# Editing a minibinder against a DUF5615 family PIN-like protein

The target is a bacterial DUF5615 family PIN-like protein.

Target sequence: MKIVVDENVSYGLVERLRMRGYDVISTSELPERGILDEDIYTLILREQAIFVTRDHHFTNPIRFPAEKTKGIIYVRHGNLKSEEEIMIVENCLRSHDLEIFQGKLVTLYRDSMRIR

Starting minibinder: NDDEAERAIRLMLAAIPAAERVMAERGEDYTSIYARYNPSDGSVTVRPRRPGDPDPDDEEEDQ

Predicted structure:
């Protein structure tokens, strides 16, 4: 399973996931600058990847239907520090079979989550 | 406190499919499942959102 990590997510997550043996694509490492949100969505579909982002735009079900993806994990910004963000997302990906996320929009908060 | 954070996530991820199964057994519709971990007692609260309920999720707050 490939994981695409958006550039607005702490890069430490990319490093942690790679150390764990995940196949990670970071949008910050793509050769293209100014990549559009729709181009990122096309990439997610092409790579059959779970997508991790802090960008609320990816919660729009008309522009970015989650049901076509392996899962969109939206980290809802609040008072999360980088360490907390990394821990929450890594634990989310490690603590269950990734199939639970398929076709779902998962919104992560500090101590809660919503799946739709 | 990495162990507690991992436990919280694991419990919430287990609780959501269980809640979905209960809704299906009752023949009840829902649009999302919300789970919250309570660190004071280690419990998880699970709430289905029904069609037509106000969405406490922030889609409308990001106007």

All structures and binding outcomes here are computed predictions, not experimental measurements.

## Trial 1: D2L/I33L/R49N

In the binder, Asp2 on the helix touches target Met87, Ile33 on the first strand pairs backbones with target Ile115, and Arg49 on the second strand grazes target Arg114. Computed binding is essentially unchanged, so the starting design remains the parent sequence. Leu2 and Leu33 keep the old contacts, and Asn49 hydrogen-bonds to Arg114. Position 33 probably tolerates the swap because it bonds through its main chain.

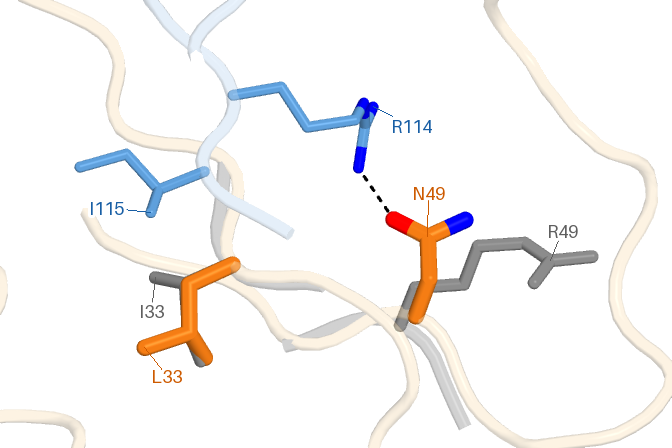
I33L/R49N beside target Arg114 and Ile115, with old side chains gray, new ones orange and target residues blue. Each close-up shows one of several predicted models, with close polar atoms joined by dashes; a bond that most other predictions lack is treated as absent in the text.

## Trial 2: A35Y/Y37I

Ala35 and Tyr37, on the binder's first strand, make backbone hydrogen bonds with target Met113 and Asp111. The variant comes out behind in the prediction. Both bonds survive, and Tyr35 reaches target Met113 and Ile115, but binder Ile16 loses Met113 and other helix contacts shift. The bulky ring may intrude on space the helix uses, though Y37I could also contribute.

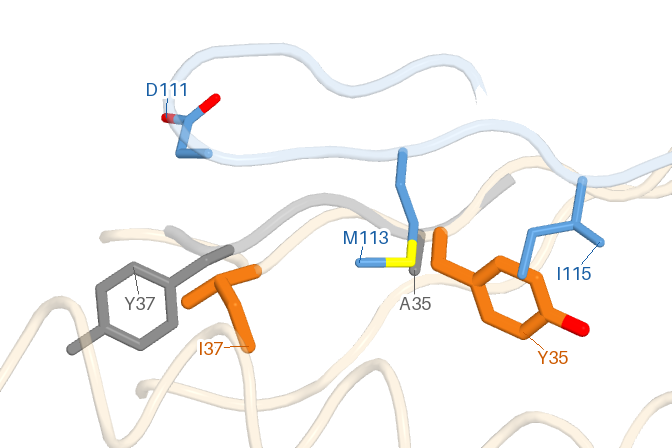
A35Y/Y37I with target Asp111, Met113 and Ile115.

## Trial 3: L13M/I16V

On the binder helix, Leu13 sits among target Cys92, His96, Ile100, Phe101 and Met113, while Ile16 meets Met113 and Ile115. Computed binding goes down sharply. Met13 gains target Ser95 but loses Cys92 and His96, and the shorter Val16 reaches only Ile115. This largely nonpolar patch seems to select for shape as well as hydrophobicity.

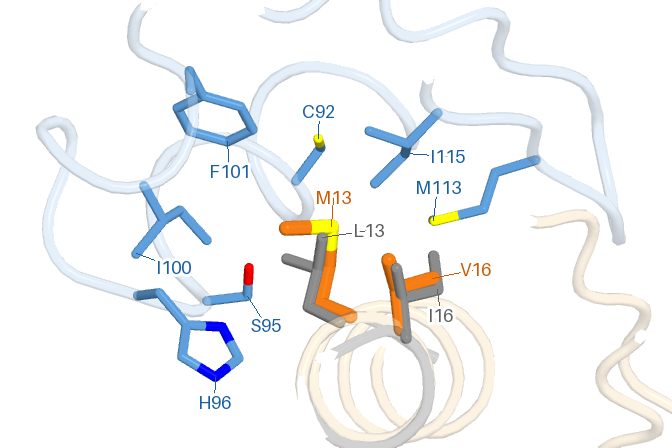
L13M/I16V among target Cys92, His96, Met113 and Ile115.

## Trial 4: Y34L/A35S

Binder Tyr34 hydrogen-bonds to target Ser112 and lies against Arg114, while its neighbor Ala35 pairs with target Met113. These edits come out far behind in the prediction, and the binder has no reliable placement. Leucine lacks tyrosine's ring and hydroxyl, and serine brings polarity near the methionine; either could unsettle the strand pairing.

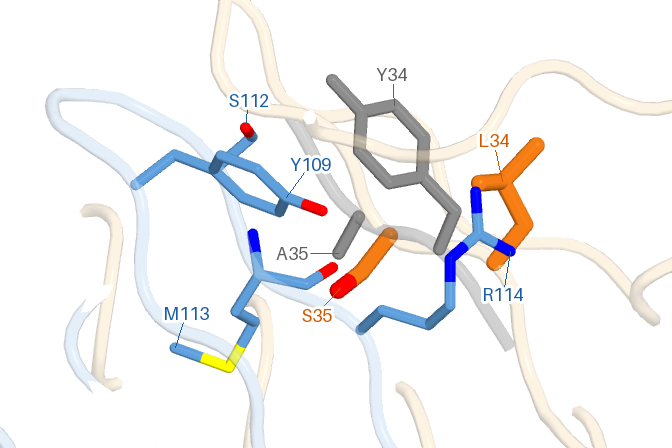
Y34L/A35S laid onto the parent's pose, near target Ser112, Met113 and Arg114.

## Trial 5: E20D/S32A/A35S/D57Q

Binder Glu20 and Asp57 form salt bridges with target Lys104 and Arg114, respectively. Binder Ser32 hydrogen-bonds to Arg114, and Ala35 pairs with target Met113. Computed binding goes far down, with no trustworthy complex to inspect. Removing a hydroxyl and a negative charge beside Arg114 may be costly, but A35S, shared with the previous trial, is also a suspect.

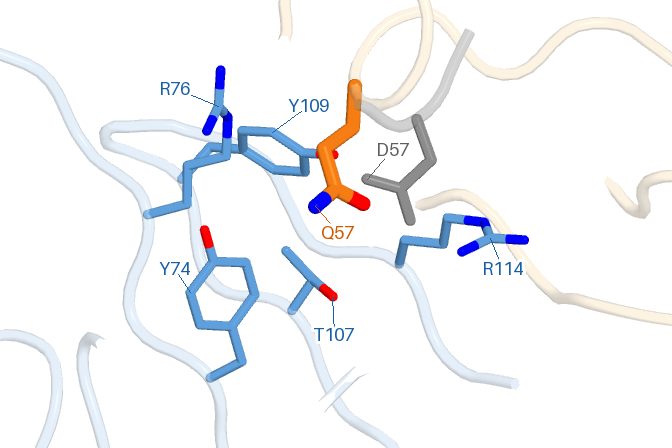
D57Q near target Arg76, Tyr109 and Arg114.

## Trial 6: A5R/S43T/D55E/P56V

Ala5 on the binder helix touches target Met87. In the binder's tail, Asp55 grazes target Arg116 and Pro56 rests on Arg114, while binder Ser43 has no lasting contact. The variant comes out ahead in the prediction and becomes the parent sequence.

Arg5 stretches along target Met87 and Ile88 and hydrogen-bonds to the backbone of Arg110, despite their like charges. The other edited residues make no steady contact, but binder Asp58 gains a salt bridge to Arg114. Arginine's long stem and polar tip plausibly help, as may the rearranged tail.

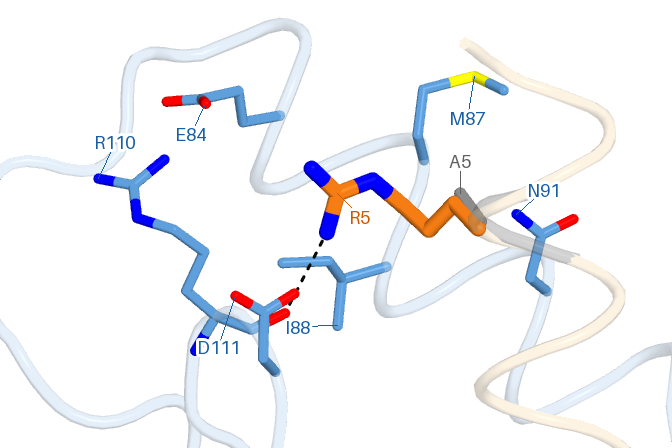
A5R with target Met87, Ile88 and Arg110.

## Trial 7: M12I/R49F/E61D

Met12 on the binder helix lies across target Asp111, Ser112 and Met113. Binder Arg49 sits near the like charges of target Arg114 and Arg116, and Glu61 in the tail has no steady partner. Computed binding goes down steeply. Ile12 loses Asp111, Phe49 rests on Arg114, and Asp61 only brushes target Arg76. A shorter, branched residue may cover the target strand less well, outweighing any relief of repulsion.

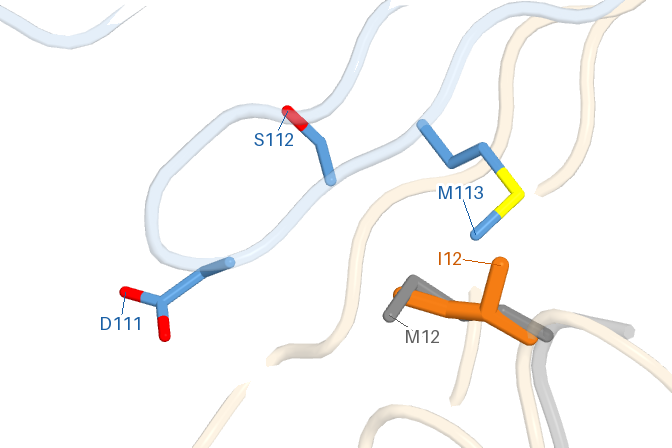
M12I against target Asp111, Ser112 and Met113.

## Trial 8: R5M/S32M

Binder Arg5 touches target Met87 and Ile88 and bonds to the Arg110 backbone, while binder Ser32 hydrogen-bonds to target Arg114. In the prediction, the pair comes out behind. Both methionines still lie against the target, but both hydrogen bonds disappear, as does that from binder Tyr34 to target Ser112. Nonpolar contact apparently does not replace these polar links.

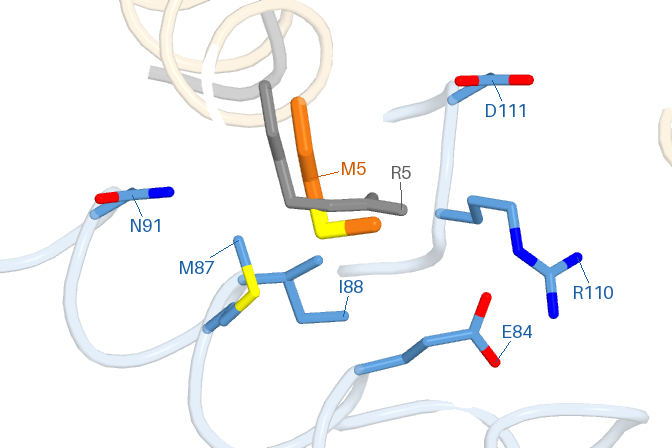
R5M beside target Glu84, Met87, Ile88 and Arg110.

## Trial 9: M12A/R36N

Binder Met12 spans target Asp111 to Met113, and binder Arg36 leans on Ser112. The result is far behind the parent sequence in the prediction. Neither new residue holds a contact, and the binder docks differently. As with isoleucine, losing methionine's reach is a likely cause, although neither trial changes position 12 alone.

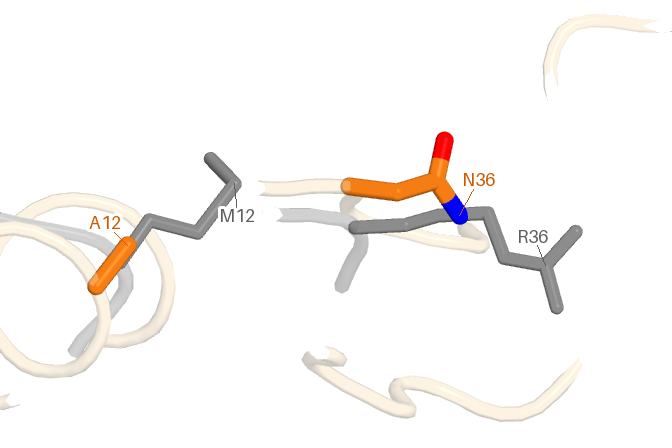
M12A/R36N with the old binder laid onto the new pose and no target residue near enough to draw.

## Trial 10: I9T/D57G/E61P

Ile9 on the binder helix touches target Asn91 and Cys92. In the tail, Asp57 now forms a salt bridge with target Arg76, while Glu61 is free. Computed binding goes down heavily, and no dependable pose emerges. Threonine shrinks a nonpolar contact and glycine removes a charge, either of which might explain the loss.

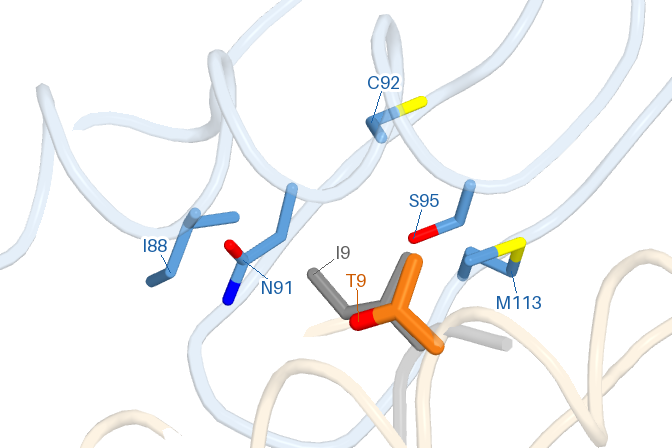
I9T near target Ile88, Asn91 and Cys92.

## Trial 11: I9M/V22R

Binder Ile9 contacts target Asn91 and Cys92, whereas Val22, farther along the helix, has no stable contact. Computed binding goes up, and both edits join the parent sequence. Met9 keeps the old partners and adds target Ile88, Ser95 and Met113, while Arg22 stays unengaged. Binder Glu6 also gains a salt bridge to target Arg94. The flexible methionine probably helps by filling space between the target's helix and strand, though it is not tested alone.

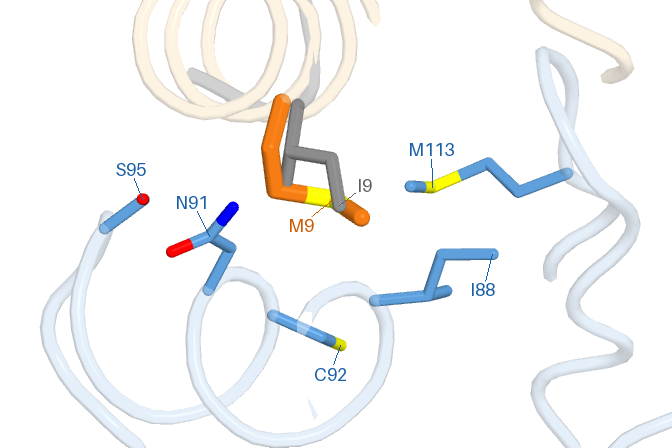
I9M among target Ile88, Asn91, Cys92, Ser95 and Met113.

## Trial 12: L13T/I16W/Y37K/E59W

Binder Leu13 and Ile16 cover the patch around target Phe101, Met113 and Ile115. Binder Tyr37 pairs with target Asp111, and Glu59 in the tail skims target Arg76 and Tyr109. This set comes out far behind in the prediction, without a credible docking. Threonine may underfill the patch while tryptophan crowds it, but the effects cannot be separated.

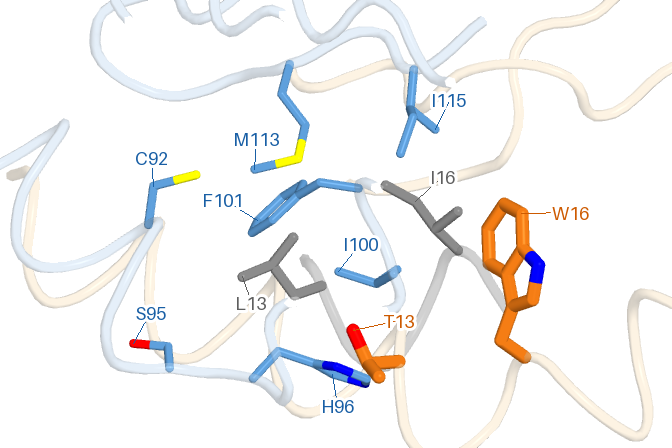
L13T/I16W laid onto the parent's pose, near target Phe101, Met113 and Ile115.

## Trial 13: M9I/L13F/E59Y

Binder Met9 reaches from target Ile88 to Met113, Leu13 nestles by target Cys92, Ser95 and Phe101, and Glu59 skims target Arg76 and Tyr109. Computed binding goes down by a wide margin. Ile9 gives up Ser95 and Met113, Phe13 trades Cys92 and Ser95 for target Ile115, and Tyr59 rests on Arg76. Binder Pro17 loses target Ile100. The reversal at position 9 likely costs something, and the phenyl ring may displace the helix.

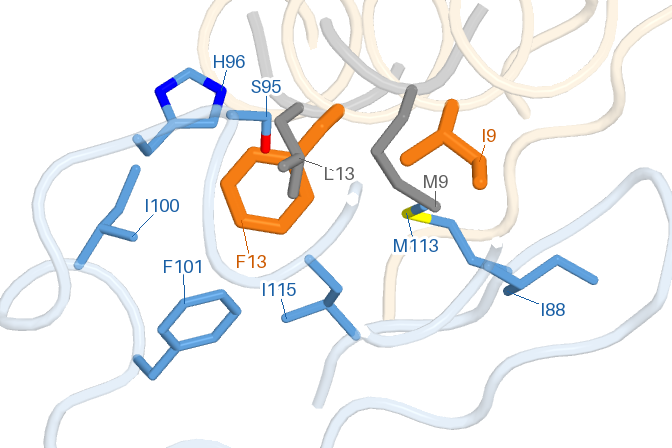
M9I/L13F with target Ser95, Phe101, Met113 and Ile115.

## Trial 14: R10S/L13Q/Y37F/R47A

In the binder, Arg10 brushes target Ser95, Leu13 fills the patch by target Phe101, Tyr37 pairs with target Asp111, and Arg47 has no regular partner. The variant comes out behind in the prediction. Gln13 hydrogen-bonds to target Ser95 and the Cys92 backbone but leaves Phe101 and Met113, and binder Met9 loses some of its contacts. Phe37 keeps the backbone bond, while Ser10 and Ala47 are unengaged. The new polar bonds seem insufficient to repay the lost nonpolar contact.

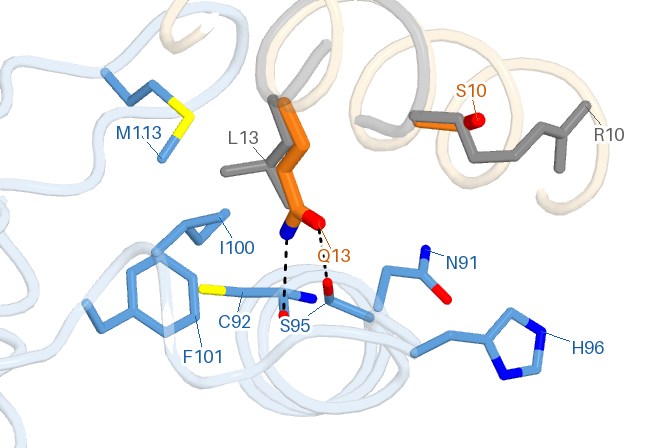
R10S/L13Q beside target Cys92, Ser95, Ile100 and Phe101.

## Trial 15: M9L/M12F/I16L/Y34R

Binder Met9, Met12 and Ile16 all touch target Met113, and binder Tyr34 contacts target Ser112 and Arg114. Computed binding goes down greatly, leaving the binder's position uncertain. With no contacts to read, possible reasons include a poorer fit around Met113 and repulsion between the new Arg34 and Arg114.

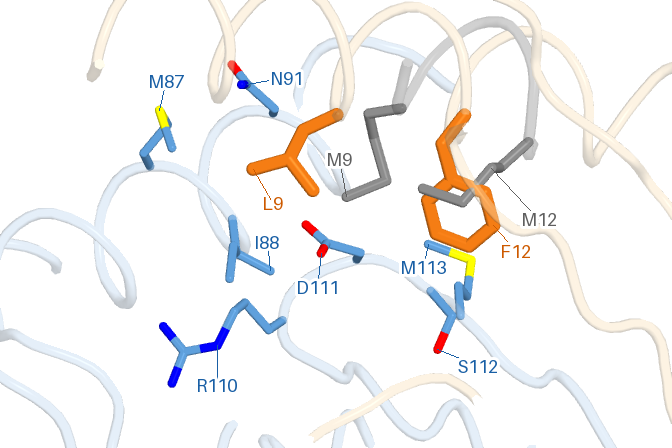
M9L/M12F near target Ile88, Asn91, Asp111 and Met113.

## Trial 16: D2A/I33V/D58P

Binder Asp2 touches target Met87, and Ile33 pairs with target Ile115. Asp58 in the tail hydrogen-bonds to target Tyr109 and forms a salt bridge with Arg114. These edits come out ahead in the prediction and are carried into the parent sequence.

Ala2 and Val33 preserve the old contacts. Pro58 lets go of the target, but binder Asp57 picks up Tyr109 and binder Arg49 settles against Arg114. Proline may usefully restrict the tail; the contacts do not clearly explain the gain.

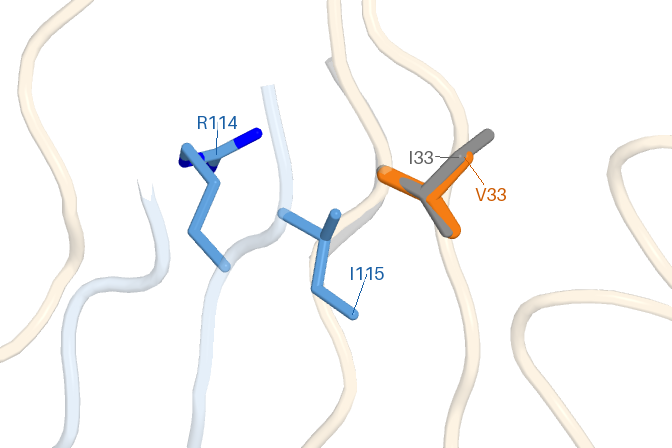
I33V beside target Arg114 and Ile115.

## Trial 17: R5A/E20Q

Binder Arg5 now forms a salt bridge with target Glu84 as well as contacting Met87 and the Arg110 backbone. Binder Glu20 only just reaches target Lys104. Computed binding goes down, and the parent sequence stands. Ala5 retains only Met87, while Gln20 grazes target Ile115. Together with R5M, this suggests that arginine's polar tip matters, although other edits accompany both replacements.

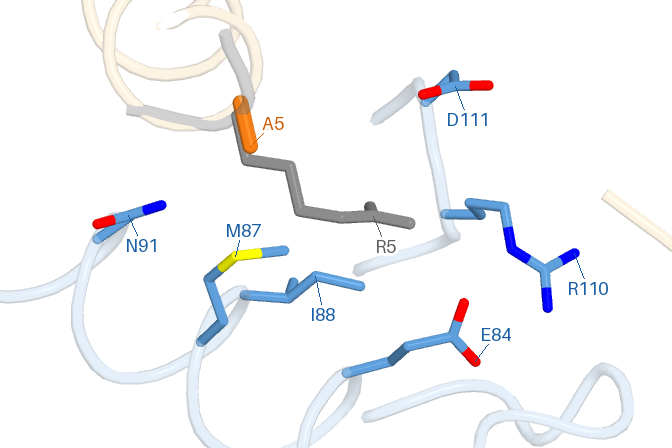
R5A with target Glu84, Met87 and Arg110.

## The final design and what the target favors

The best design comes from trial 16 and is far ahead of the start in the prediction. It carries D2A/A5R/I9M/V22R/I33V/S43T/D55E/P56V/D58P.

Final sequence: NADERERAMRLMLAAIPAAERRMAERGEDYTSVYARYNPSDGTVTVRPRRPGDPEVDPEEEDQ

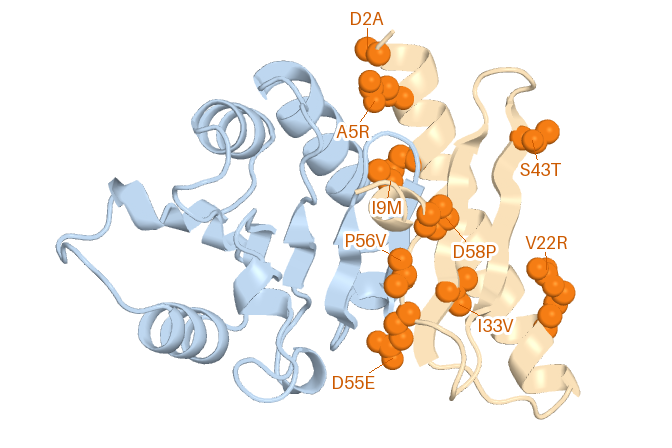
The final complex, with the target pale blue, the binder pale orange and side chains that differ from the start as orange spheres.

The predictions favor a binder that lays a helix over the target's nonpolar patch and pairs a strand with target Asp111, Met113 and Ile115. Because every trial combines edits, preferences at single positions are inferences.

On the binder helix, they favor Arg5, whose tip reaches target Glu84 and the Arg110 backbone, and long, flexible methionines at 9 and 12. Leu13 and Ile16 supply the aliphatic shapes that suit the surface around target Phe101, Met113 and Ile115. On the binder strand, they favor hydrogen-bonding Ser32 and Tyr34, an aliphatic residue at 33 and a small Ala35. An acidic tail complements target Arg76 and Arg114, though its pairings shift and Asp58 appears dispensable.

The predictions disfavor shortening Met12, putting threonine at 9, enlarging or adding polarity to Ala35, and stripping the hydrogen-bonding groups from positions 5 and 32. Every variant that replaces Leu13, whether with a polar, flexible or aromatic residue, comes out behind in the prediction.